Redesigning a nanobody against the PQQ synthesis protein PqqD

Target, coenzyme PQQ synthesis protein D (PqqD) from Eubacteriales: MKRKEGFVSHTIGDKNYIVAVGDKSEQYNCVITCNGTAFYLWEILKEDCSEEQLVDALLKEYEVSEEQAQKGVANTLDILRKNHLLDE
Starting binder, a nanobody of 122 residues: QVQLQESGGGLVQAGGSLRLSCAVSGSDFPIYLGGWYRQAPGKQREFVASILLDGSTYYRDSVKGRFTISRDNAKNTVYLQMNSLKPEDTAVYYCNAEFEVDGPWSFTFSYWGQGTQVTVSS

Backbone model:
Amino acid sequence: MKRKEGFVSHTIGDKNYIVAVGDKSEQYNCVITCNGTAFYLWEILKEDCSEEQLVDALLKEYEVSEEQAQKGVANTLDILRKNHLLDE
Amino acid sequence: QVQLQESGGGLVQAGGSLRLSCAVSGSDFPIYLGGWYRQAPGKQREFVASILLDGSTYYRDSVKGRFTISRDNAKNTVYLQMNSLKPEDTAVYYCNAEFEVDGPWSFTFSYWGQGTQVTVSS
Repeated sequence: MKRKEGFVSHTIGDKNYIVAVGDKSEQYNCVITCNGTAFYLWEILKEDCSEEQLVDALLKEYEVSEEQAQKGVANTLDILRKNHLLDE
Repeated sequence: QVQLQESGGGLVQAGGSLRLSCAVSGSDFPIYLGGWYRQAPGKQREFVASILLDGSTYYRDSVKGRFTISRDNAKNTVYLQMNSLKPEDTAVYYCNAEFEVDGPWSFTFSYWGQGTQVTVSS
């Protein structure tokens, strides 16, 4: 799985902005902001990866339990899937 | 896909009333912040009114007392009641809807409608 192409990101202070460009800007008439933990997963999803790889990345980067990492990844993927931001 | 469908625009004489609606479809989340903006020819887009999930409202000074923003959470719809319309209210009115997914992994999605024309004649 991988995030959809056609987005650029920019960090200003403690906010991370994700904006559609090109053809996607006509399809996604929205501006997305997210926190650092959500943005970390978004940036990993630039490349094709598995849910297991995302969980492992969270465990390496943050002091969280495996259960917390699994729930965080599942929830993030559900949000992205429901908003049509994910290529599977 | 989230879609914003604006309606209720049109031509009205000064002193008249219009009610704008912005129906949001395709979201699994309630509207956190609903709002209306307007843009007249040759001018910048300007804020008109907004309403939060908790019902708090905010208005541009020039429309206070004439315009009322409201929401129907069951229909995921935001309304703008415009009374005592003036020629200077003539503009394209845009709906804005923000959806917040709070938590340790949080996102905010801000969507815009395509606009509806409001024309107030003398």

PqqD is a small protein of the pathway that makes the redox cofactor PQQ. The site combines one exposed strand of the target, Tyr28 to Cys34, with neighboring helices that supply Ala38, Leu41, Leu58, Gly72, Thr76, Ile79 and Leu80. Polar groups lie around this greasy patch, among them Asn35, Lys82, Asn83 and His84. All structures and binding effects described here are computed estimates that experiments would still have to confirm.

The starting nanobody relies mostly on its CDR3. Binder residues Ser106, Thr108, Ser110 and Trp112 pair backbone to backbone with target residues Asn35, Thr33, Val31 and Asn29, like an added strand. Between them, the side chains of Trp105, Phe107, Phe109 and Tyr111 rest on the target. In CDR1, Asp28 sits against Lys82. Each round below was compared with the best design so far, the parent.

The first round combined three CDR3 substitutions, Trp105Tyr, Phe107Leu and Phe109Ser. The variant is annotated, by prediction, as strongly affinity-lowering, and the parent stayed. Trp105 had covered Thr37, Ala38, Leu58 and Gly72, Phe107 had filled the space around Cys34, Ala38, Thr76, Ile79 and Leu80, and Phe109 had lain on Ile32, Ile79, Asn83 and Leu85. The model could not place the variant reliably, so its new contacts can't be read. Losing aromatic bulk at 107 and 109 is a plausible cause, but the three changes can't be separated.

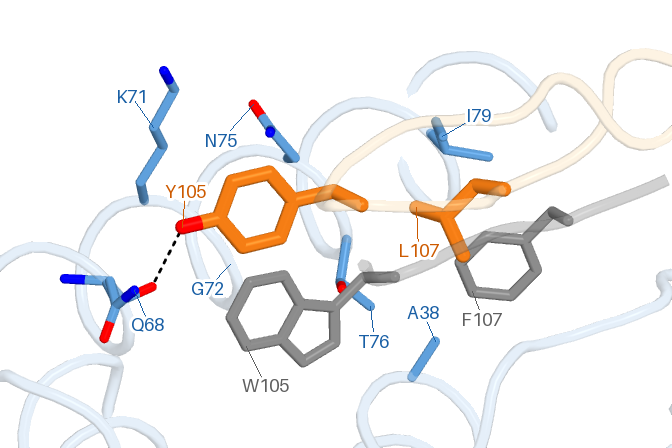
Close-up of Trp105Tyr and Phe107Leu, old side chains gray, new ones orange, and target residues blue, including Ala38, Gly72, Thr76 and Ile79. The close-ups each come from a single predicted structure, whose polar contacts are dashed; the text follows the consensus of the predictions, so the two can differ.

The next round joined Phe29Asn in CDR1 to Phe109Leu and Tyr111Thr in CDR3. It seems that this variant binds the target far less strongly than the parent, as modelled, and it was dropped. Phe29 had only grazed Ile79 and Asn83, Phe109 had its broad apolar contact, and Tyr111 had covered Cys30. No dependable placement came out for the new residues. Two aromatic rings were lost from the CDR3 face, which may have left the strand's edge poorly covered.

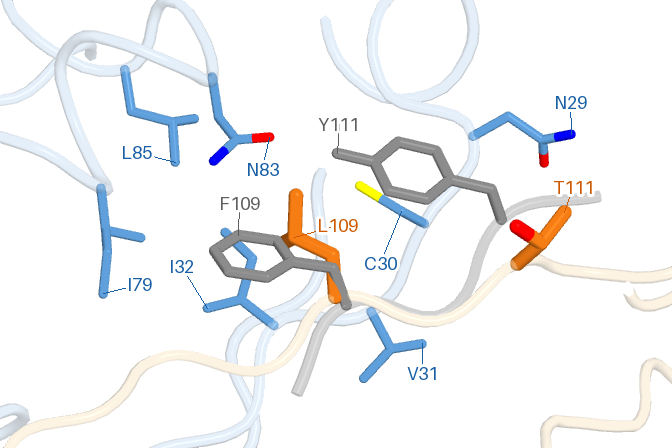
Close-up of Phe109Leu and Tyr111Thr, with target residues including Cys30, Ile32, Ile79 and Asn83.

Asp28Gln, Phe107Tyr and Phe109Ser were then tried together. Against the parent, this set likely loses on binding, by a wide predicted margin, so the parent was unchanged. Asp28 had been in contact with Lys82, and the two phenylalanines had held their apolar positions. Again the variant had no trustworthy pose. Glutamine removes a negative charge near a lysine, and serine removes a whole ring at 109; either could have contributed.

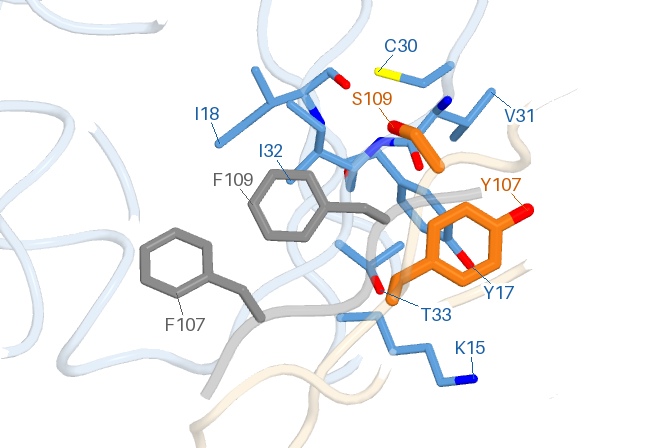
Close-up of Phe107Tyr and Phe109Ser, with the variant laid onto the earlier design's pose, and target residues including Val31, Ile32 and Thr33.

Consider Gly103Thr, Trp105Lys and Ser106Thr, all in CDR3, which together are predicted to leave binding about where it was; the parent was kept. Gly103 had merely brushed Asn35, and Thr103 held no lasting contact. Lys105 gave up tryptophan's apolar contacts for a glancing one with Asn35. Thr106 kept the backbone pairing with Asn35 and added contact with Ile79, while the backbone of Pro104 lost its hydrogen bonds to Asn35 and Thr37. A new hydrogen bond from Asp102 to Asn75 and added contact between Phe107 and Ile32 may have offset the losses.

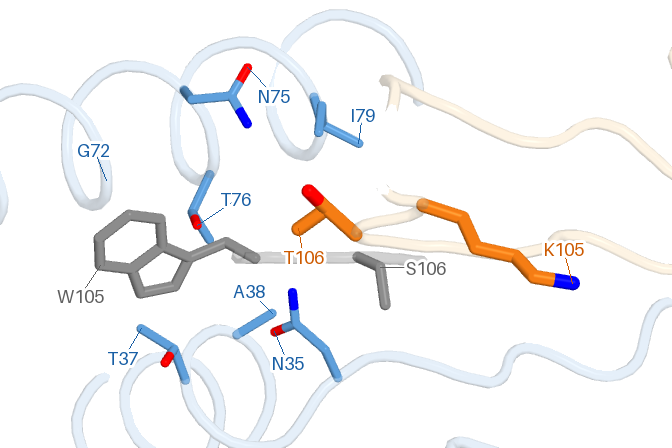
Close-up of Ser106Thr and Trp105Lys, with target residues including Asn35, Thr37, Ala38 and Ile79.

Phe107Trp and Ser110Tyr formed the next pair in CDR3. Taken together, they may well bind the target more tightly than the parent, according to the prediction, and both were carried forward. Trp107 kept every contact of Phe107 and added Ile32 and Trp42. Tyr110 kept the backbone pairing with Val31 and its side-chain contact there, and also reached Thr33. The larger aromatic surfaces probably helped, though the round doesn't show which mattered.

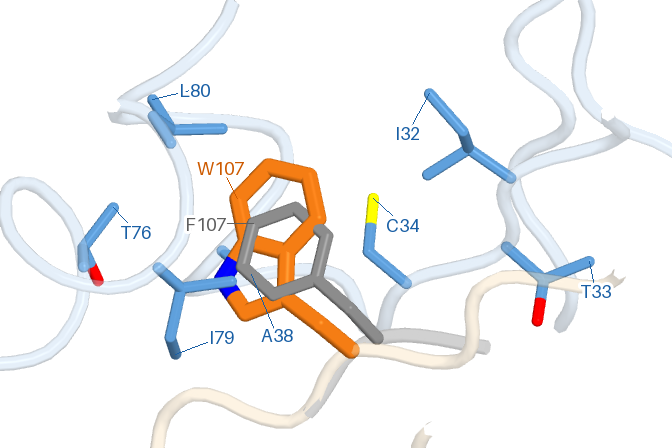
Close-up of Phe107Trp, with target residues including Ile32, Cys34, Ala38, Ile79 and Leu80.

On this new parent, Ser27Gly in CDR1 was paired with Phe109Tyr in CDR3. The variant is annotated, by prediction, as strongly affinity-lowering, and neither change was kept. Ser27 had only skimmed Lys82, whereas Phe109 lay on Ile32, Ile79, Asn83 and Leu85. The model gave no reliable arrangement afterward. Tyrosine's added hydroxyl may be unwelcome in a largely apolar setting, but the paired glycine keeps this uncertain.

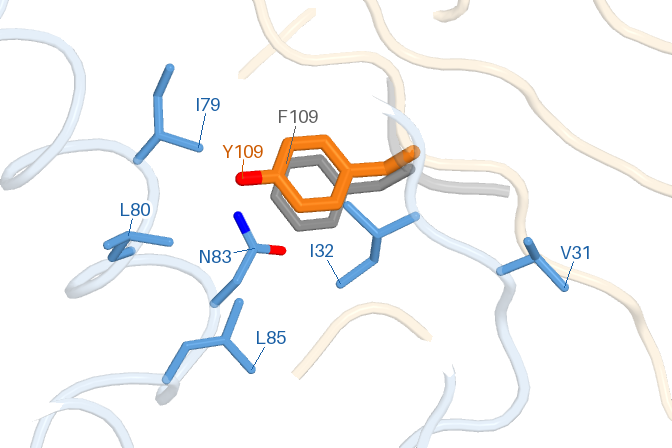
Close-up of Phe109Tyr, with target residues including Ile32, Ile79, Asn83 and Leu85.

Gly26Arg in CDR1 came next, with Tyr110Phe in CDR3. It seems that this variant binds the target about as strongly as the parent, in the model's estimate, and the parent remained. The backbone of Gly26 had hydrogen-bonded to His84; Arg26 instead formed a hydrogen bond to Asn83. Phe110 retained its backbone pairing with Val31 but lost side-chain contact with Val31 and Thr33. Contacts from Phe29 to Lys82 and from Phe109 to Leu85 also went. The new arginine bond may have paid for part of this.

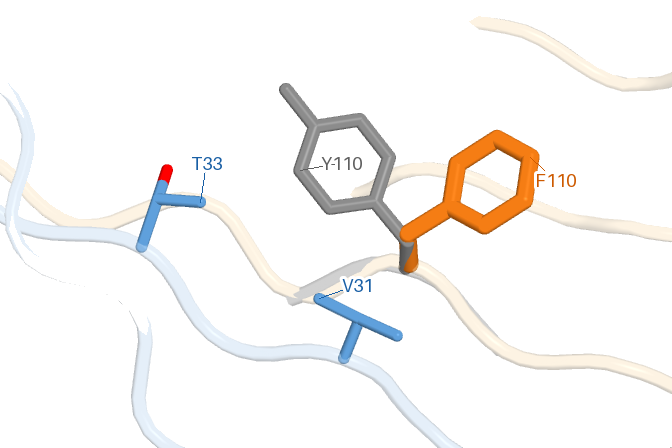
Close-up of Tyr110Phe, with target residues Val31 and Thr33.

Trp105Tyr and Trp107Ile were tested together. Against the parent, the pair likely loses on binding, by a large predicted margin, and it was set aside. Trp105 had covered Thr37, Ala38, Leu41, Leu58 and Gly72, and Trp107 had spread from Ile32 to Leu80. Neither replacement could be placed with confidence. Isoleucine is apolar but smaller than tryptophan and has no ring, so it may fill the space at 107 poorly.

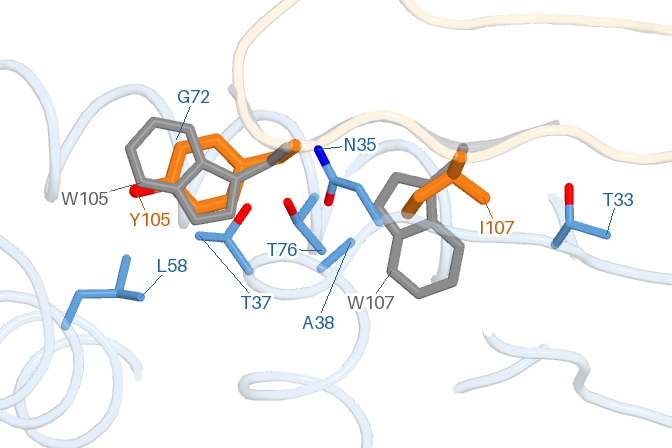
Close-up of Trp105Tyr and Trp107Ile, with target residues including Thr37, Ala38, Leu58 and Thr76.

Consider Trp105Leu with Tyr111Trp, again in CDR3, which is predicted to improve binding; both entered the parent. Leu105 touched the same five target residues as Trp105 had. Trp111 kept the contact with Cys30 and the hydrogen bond to Asn83 seen with Tyr111, and extended to Tyr28 and Asn29. Trp107 gained a hydrogen bond to Thr76, while the backbone of Pro104 lost one to Thr37. The wider reach at 111 is a reasonable explanation, though not an isolated one.

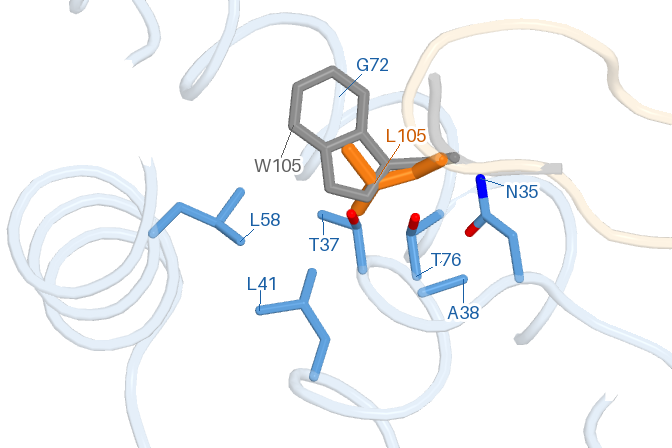
Close-up of Trp105Leu, with target residues including Thr37, Ala38, Leu41, Leu58 and Gly72.

Three CDR3 substitutions followed, Trp107Phe, Tyr110Met and Trp111Leu. Taken together, they may well bind the target far less tightly than the parent, as computed, and they were discarded. Here the binding pose itself shifted. Phe107 moved onto Thr37, Leu41 and Leu58, territory previously covered by residue 105, Met110 paired its backbone with Thr33 instead of Val31, and Leu111 touched only Cys30 and Ile32. Losing the large aromatic at 111 may have loosened the original alignment.

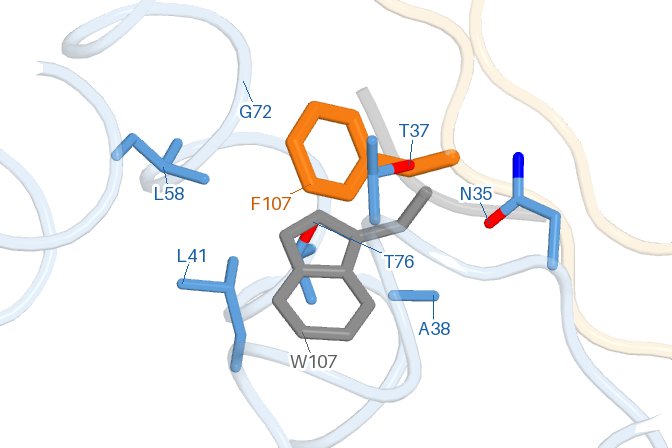
Close-up of Trp107Phe, with the old binder laid onto the new pose, and target residues including Thr37, Leu41, Leu58 and Thr76.

Leu105Trp and Trp107Phe were then combined. The variant is annotated, by prediction, as affinity-lowering, and the parent held. Trp105 met the same five target residues as Leu105. Phe107 gave up Ile32, Trp42 and the hydrogen bond to Thr76, though it kept Cys34, Ala38, Thr76, Ile79 and Leu80 as neighbors. Hydrogen bonds from the Gly26 backbone to His84 and from Trp111 to Asn83 also vanished, and these losses may explain the drop.

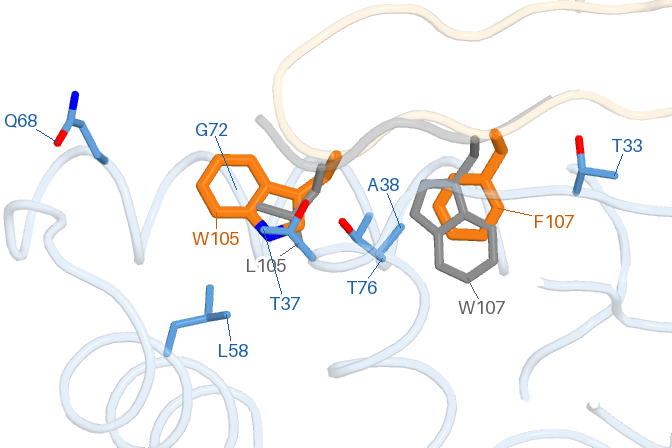
Close-up of Trp107Phe and Leu105Trp, with target residues including Thr37, Ala38, Leu58 and Thr76.

Phe29Tyr in CDR1 was joined to the same Trp107Phe. It seems that this variant binds the target about as strongly as the parent, again as a prediction, and the parent stayed. Phe29 had touched Ile79 and Lys82; Tyr29 kept no steady contact. Phe107 showed the same reduced but still substantial contacts as before. Several smaller contacts disappeared too, so the contact list alone doesn't explain why the prediction held level.

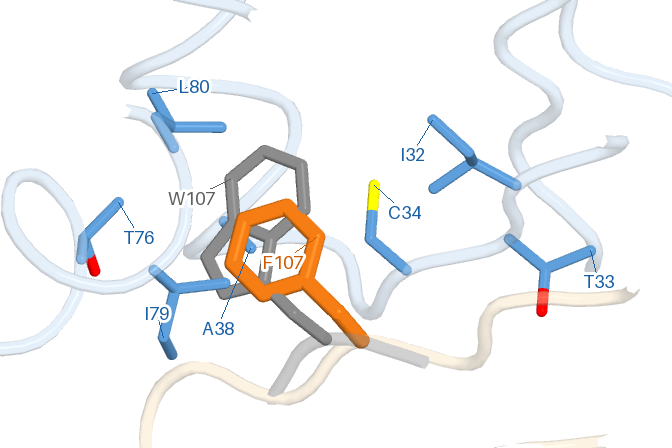
Close-up of Trp107Phe, with target residues including Ile32, Cys34, Ala38, Ile79 and Leu80.

Next came Leu105Phe, Trp107Phe and Tyr110Glu, all in CDR3. Against the parent, this set likely wins on binding, by the model's estimate, and all three were carried forward. Phe105 covered the same residues as Leu105, and Phe107 kept its central apolar contacts. Glu110 preserved the backbone pairing and side-chain contact with Val31 but released Thr33. The backbone of Pro104 regained its hydrogen bond to Thr37, and Gln1, at the start of the framework, reached Tyr28. These gains may have outweighed lost contacts at Gly26, Phe29 and Phe109.

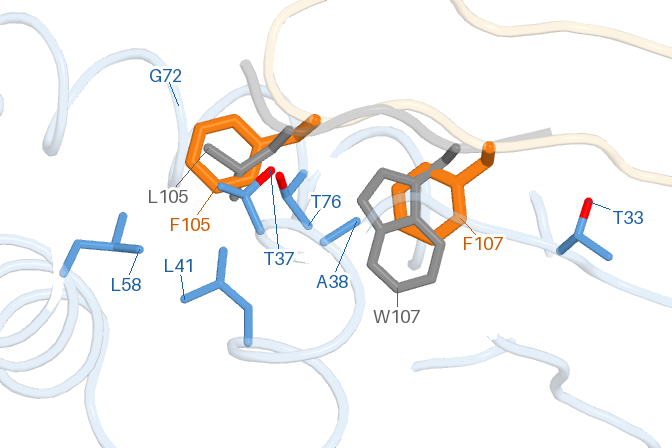
Close-up of Trp107Phe and Leu105Phe, with target residues including Thr37, Leu41, Leu58 and Thr76.

Consider Leu52Tyr in CDR2 with Phe107Trp in CDR3, which is predicted to leave binding much as it was; the parent was retained. Residue 52 had no steady contact before or after. Trp107 recovered Ile32, Trp42 and the hydrogen bond to Thr76. At the same time, Gln1 lost its contacts with Gln27 and His84. Gains in one place and losses in another may have balanced.

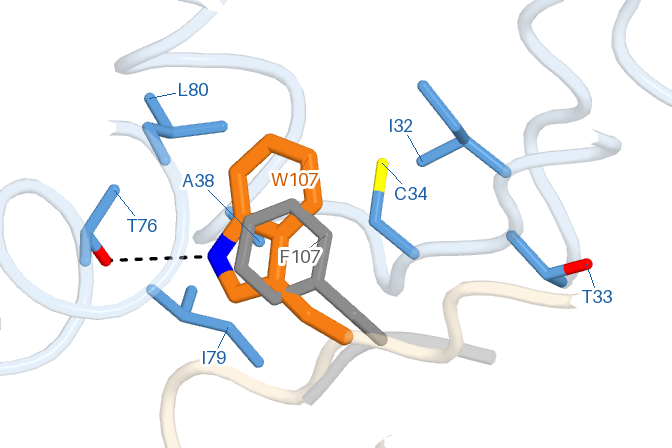
Close-up of Phe107Trp, with target residues including Ile32, Cys34, Ala38, Thr76 and Ile79.

Asp28Trp in CDR1 and Phe109Gln in CDR3 were tried as a pair. Taken together, they may well bind the target far less tightly than the parent, the model suggests, and they were rejected. Asp28 now only grazed Lys82, but Phe109 lay on Cys30, Ile32, Ile79 and Asn83. No credible placement emerged for the variant. Glutamine puts a polar amide where an aromatic ring had met mostly apolar neighbors, a likely contributor.

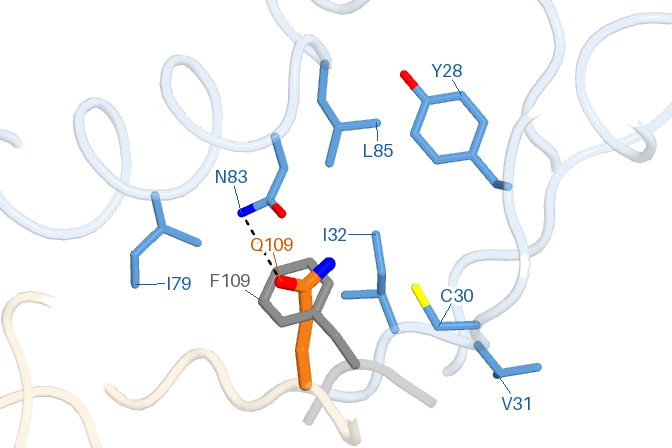
Close-up of Phe109Gln, with target residues including Cys30, Ile32, Ile79 and Asn83.

Phe105Tyr and Thr108Gln were combined in CDR3. The variant is annotated, by prediction, as affinity-lowering, and the parent was unchanged. Tyr105 touched the same five residues as Phe105. Gln108 kept its backbone pairing with Thr33 and even added a hydrogen bond to it, while Glu110 lost its side-chain contact with Val31. The contacts explain little here; the cost of placing a tyrosine hydroxyl in a mostly apolar pocket is one possibility.

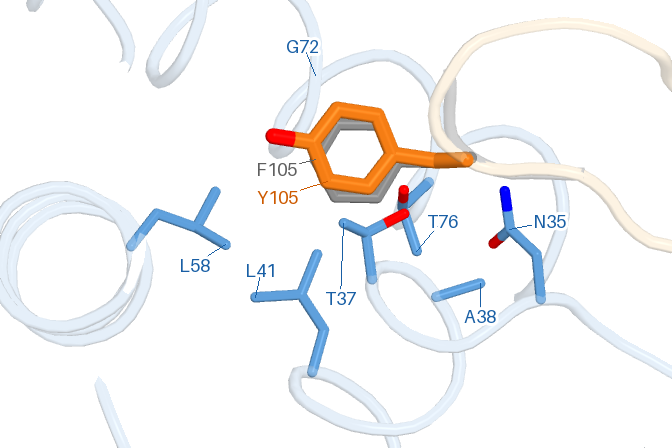
Close-up of Phe105Tyr, with target residues including Thr37, Ala38, Leu41, Leu58 and Gly72.

Asp28Ser in CDR1 was paired with Gly103Pro in CDR3. It seems that this variant binds the target far less strongly than the parent, by prediction, and the parent stood. Ser28 grazed Lys82 just as Asp28 had, and Pro103 lost the slight touch on Asn35. Gln1 also let go of Tyr28 and His84. Those losses look small beside the predicted drop; proline's rigidity in place of flexible glycine may have disturbed the loop.

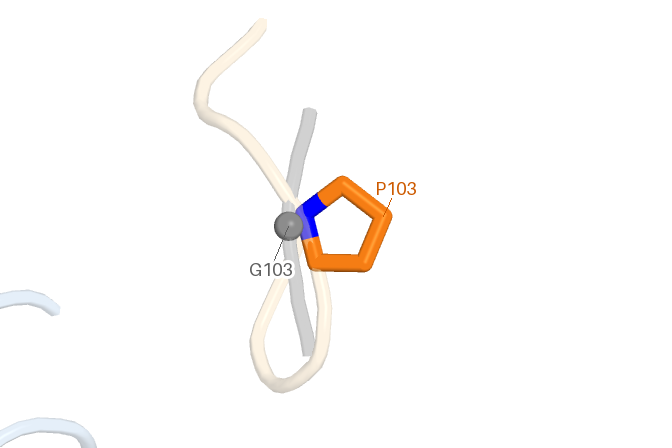
Close-up of Gly103Pro, where no target residue is close enough to be drawn.

The best design overall was therefore the parent set by Leu105Phe, Trp107Phe and Tyr110Glu. It differs from the start by Trp105Phe, Ser110Glu and Tyr111Trp, and is predicted to bind far better.

Final binder: QVQLQESGGGLVQAGGSLRLSCAVSGSDFPIYLGGWYRQAPGKQREFVASILLDGSTYYRDSVKGRFTISRDNAKNTVYLQMNSLKPEDTAVYYCNAEFEVDGPFSFTFEWWGQGTQVTVSS

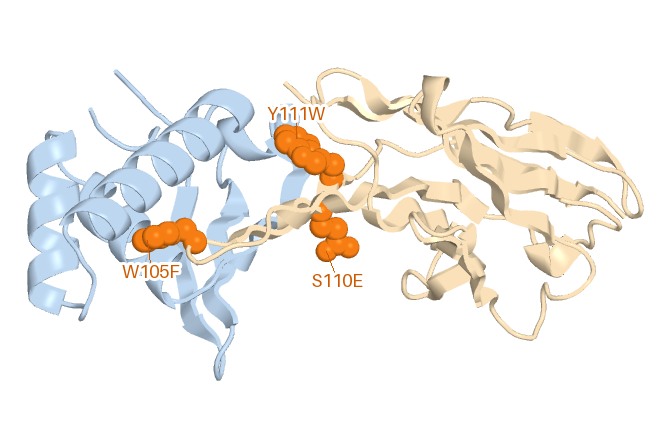
The whole final complex, target pale blue and binder pale orange, with the side chains that differ from the start as orange spheres.

For this target, the predictions favor a CDR3 that pairs along the strand from Asn29 to Asn35 while setting large apolar side chains against the helices. Position 109 looks the least forgiving: every round that replaced its phenylalanine, with serine, leucine, tyrosine or glutamine, fell far behind, though always alongside other changes. Position 107 favors phenylalanine or tryptophan, which seem nearly interchangeable, while leucine, isoleucine and tyrosine appeared only in heavy losses. At 105, phenylalanine and leucine each arrived in improved designs, and tyrosine lost in every combination; lysine got by once, so the pocket is not strictly closed to charge. Position 111 favors tryptophan, which spans Tyr28 to Cys30, over threonine or leucine.

Position 110 is more permissive, since its backbone does much of the work; glutamate is in the best design, but its own share is unproven. Gly103 is best not made proline, and Asp28, near Lys82, is best left alone, although neither was tested by itself. Above all, the predictions advise against trimming or adding polarity to the aromatic face at 107 and 109.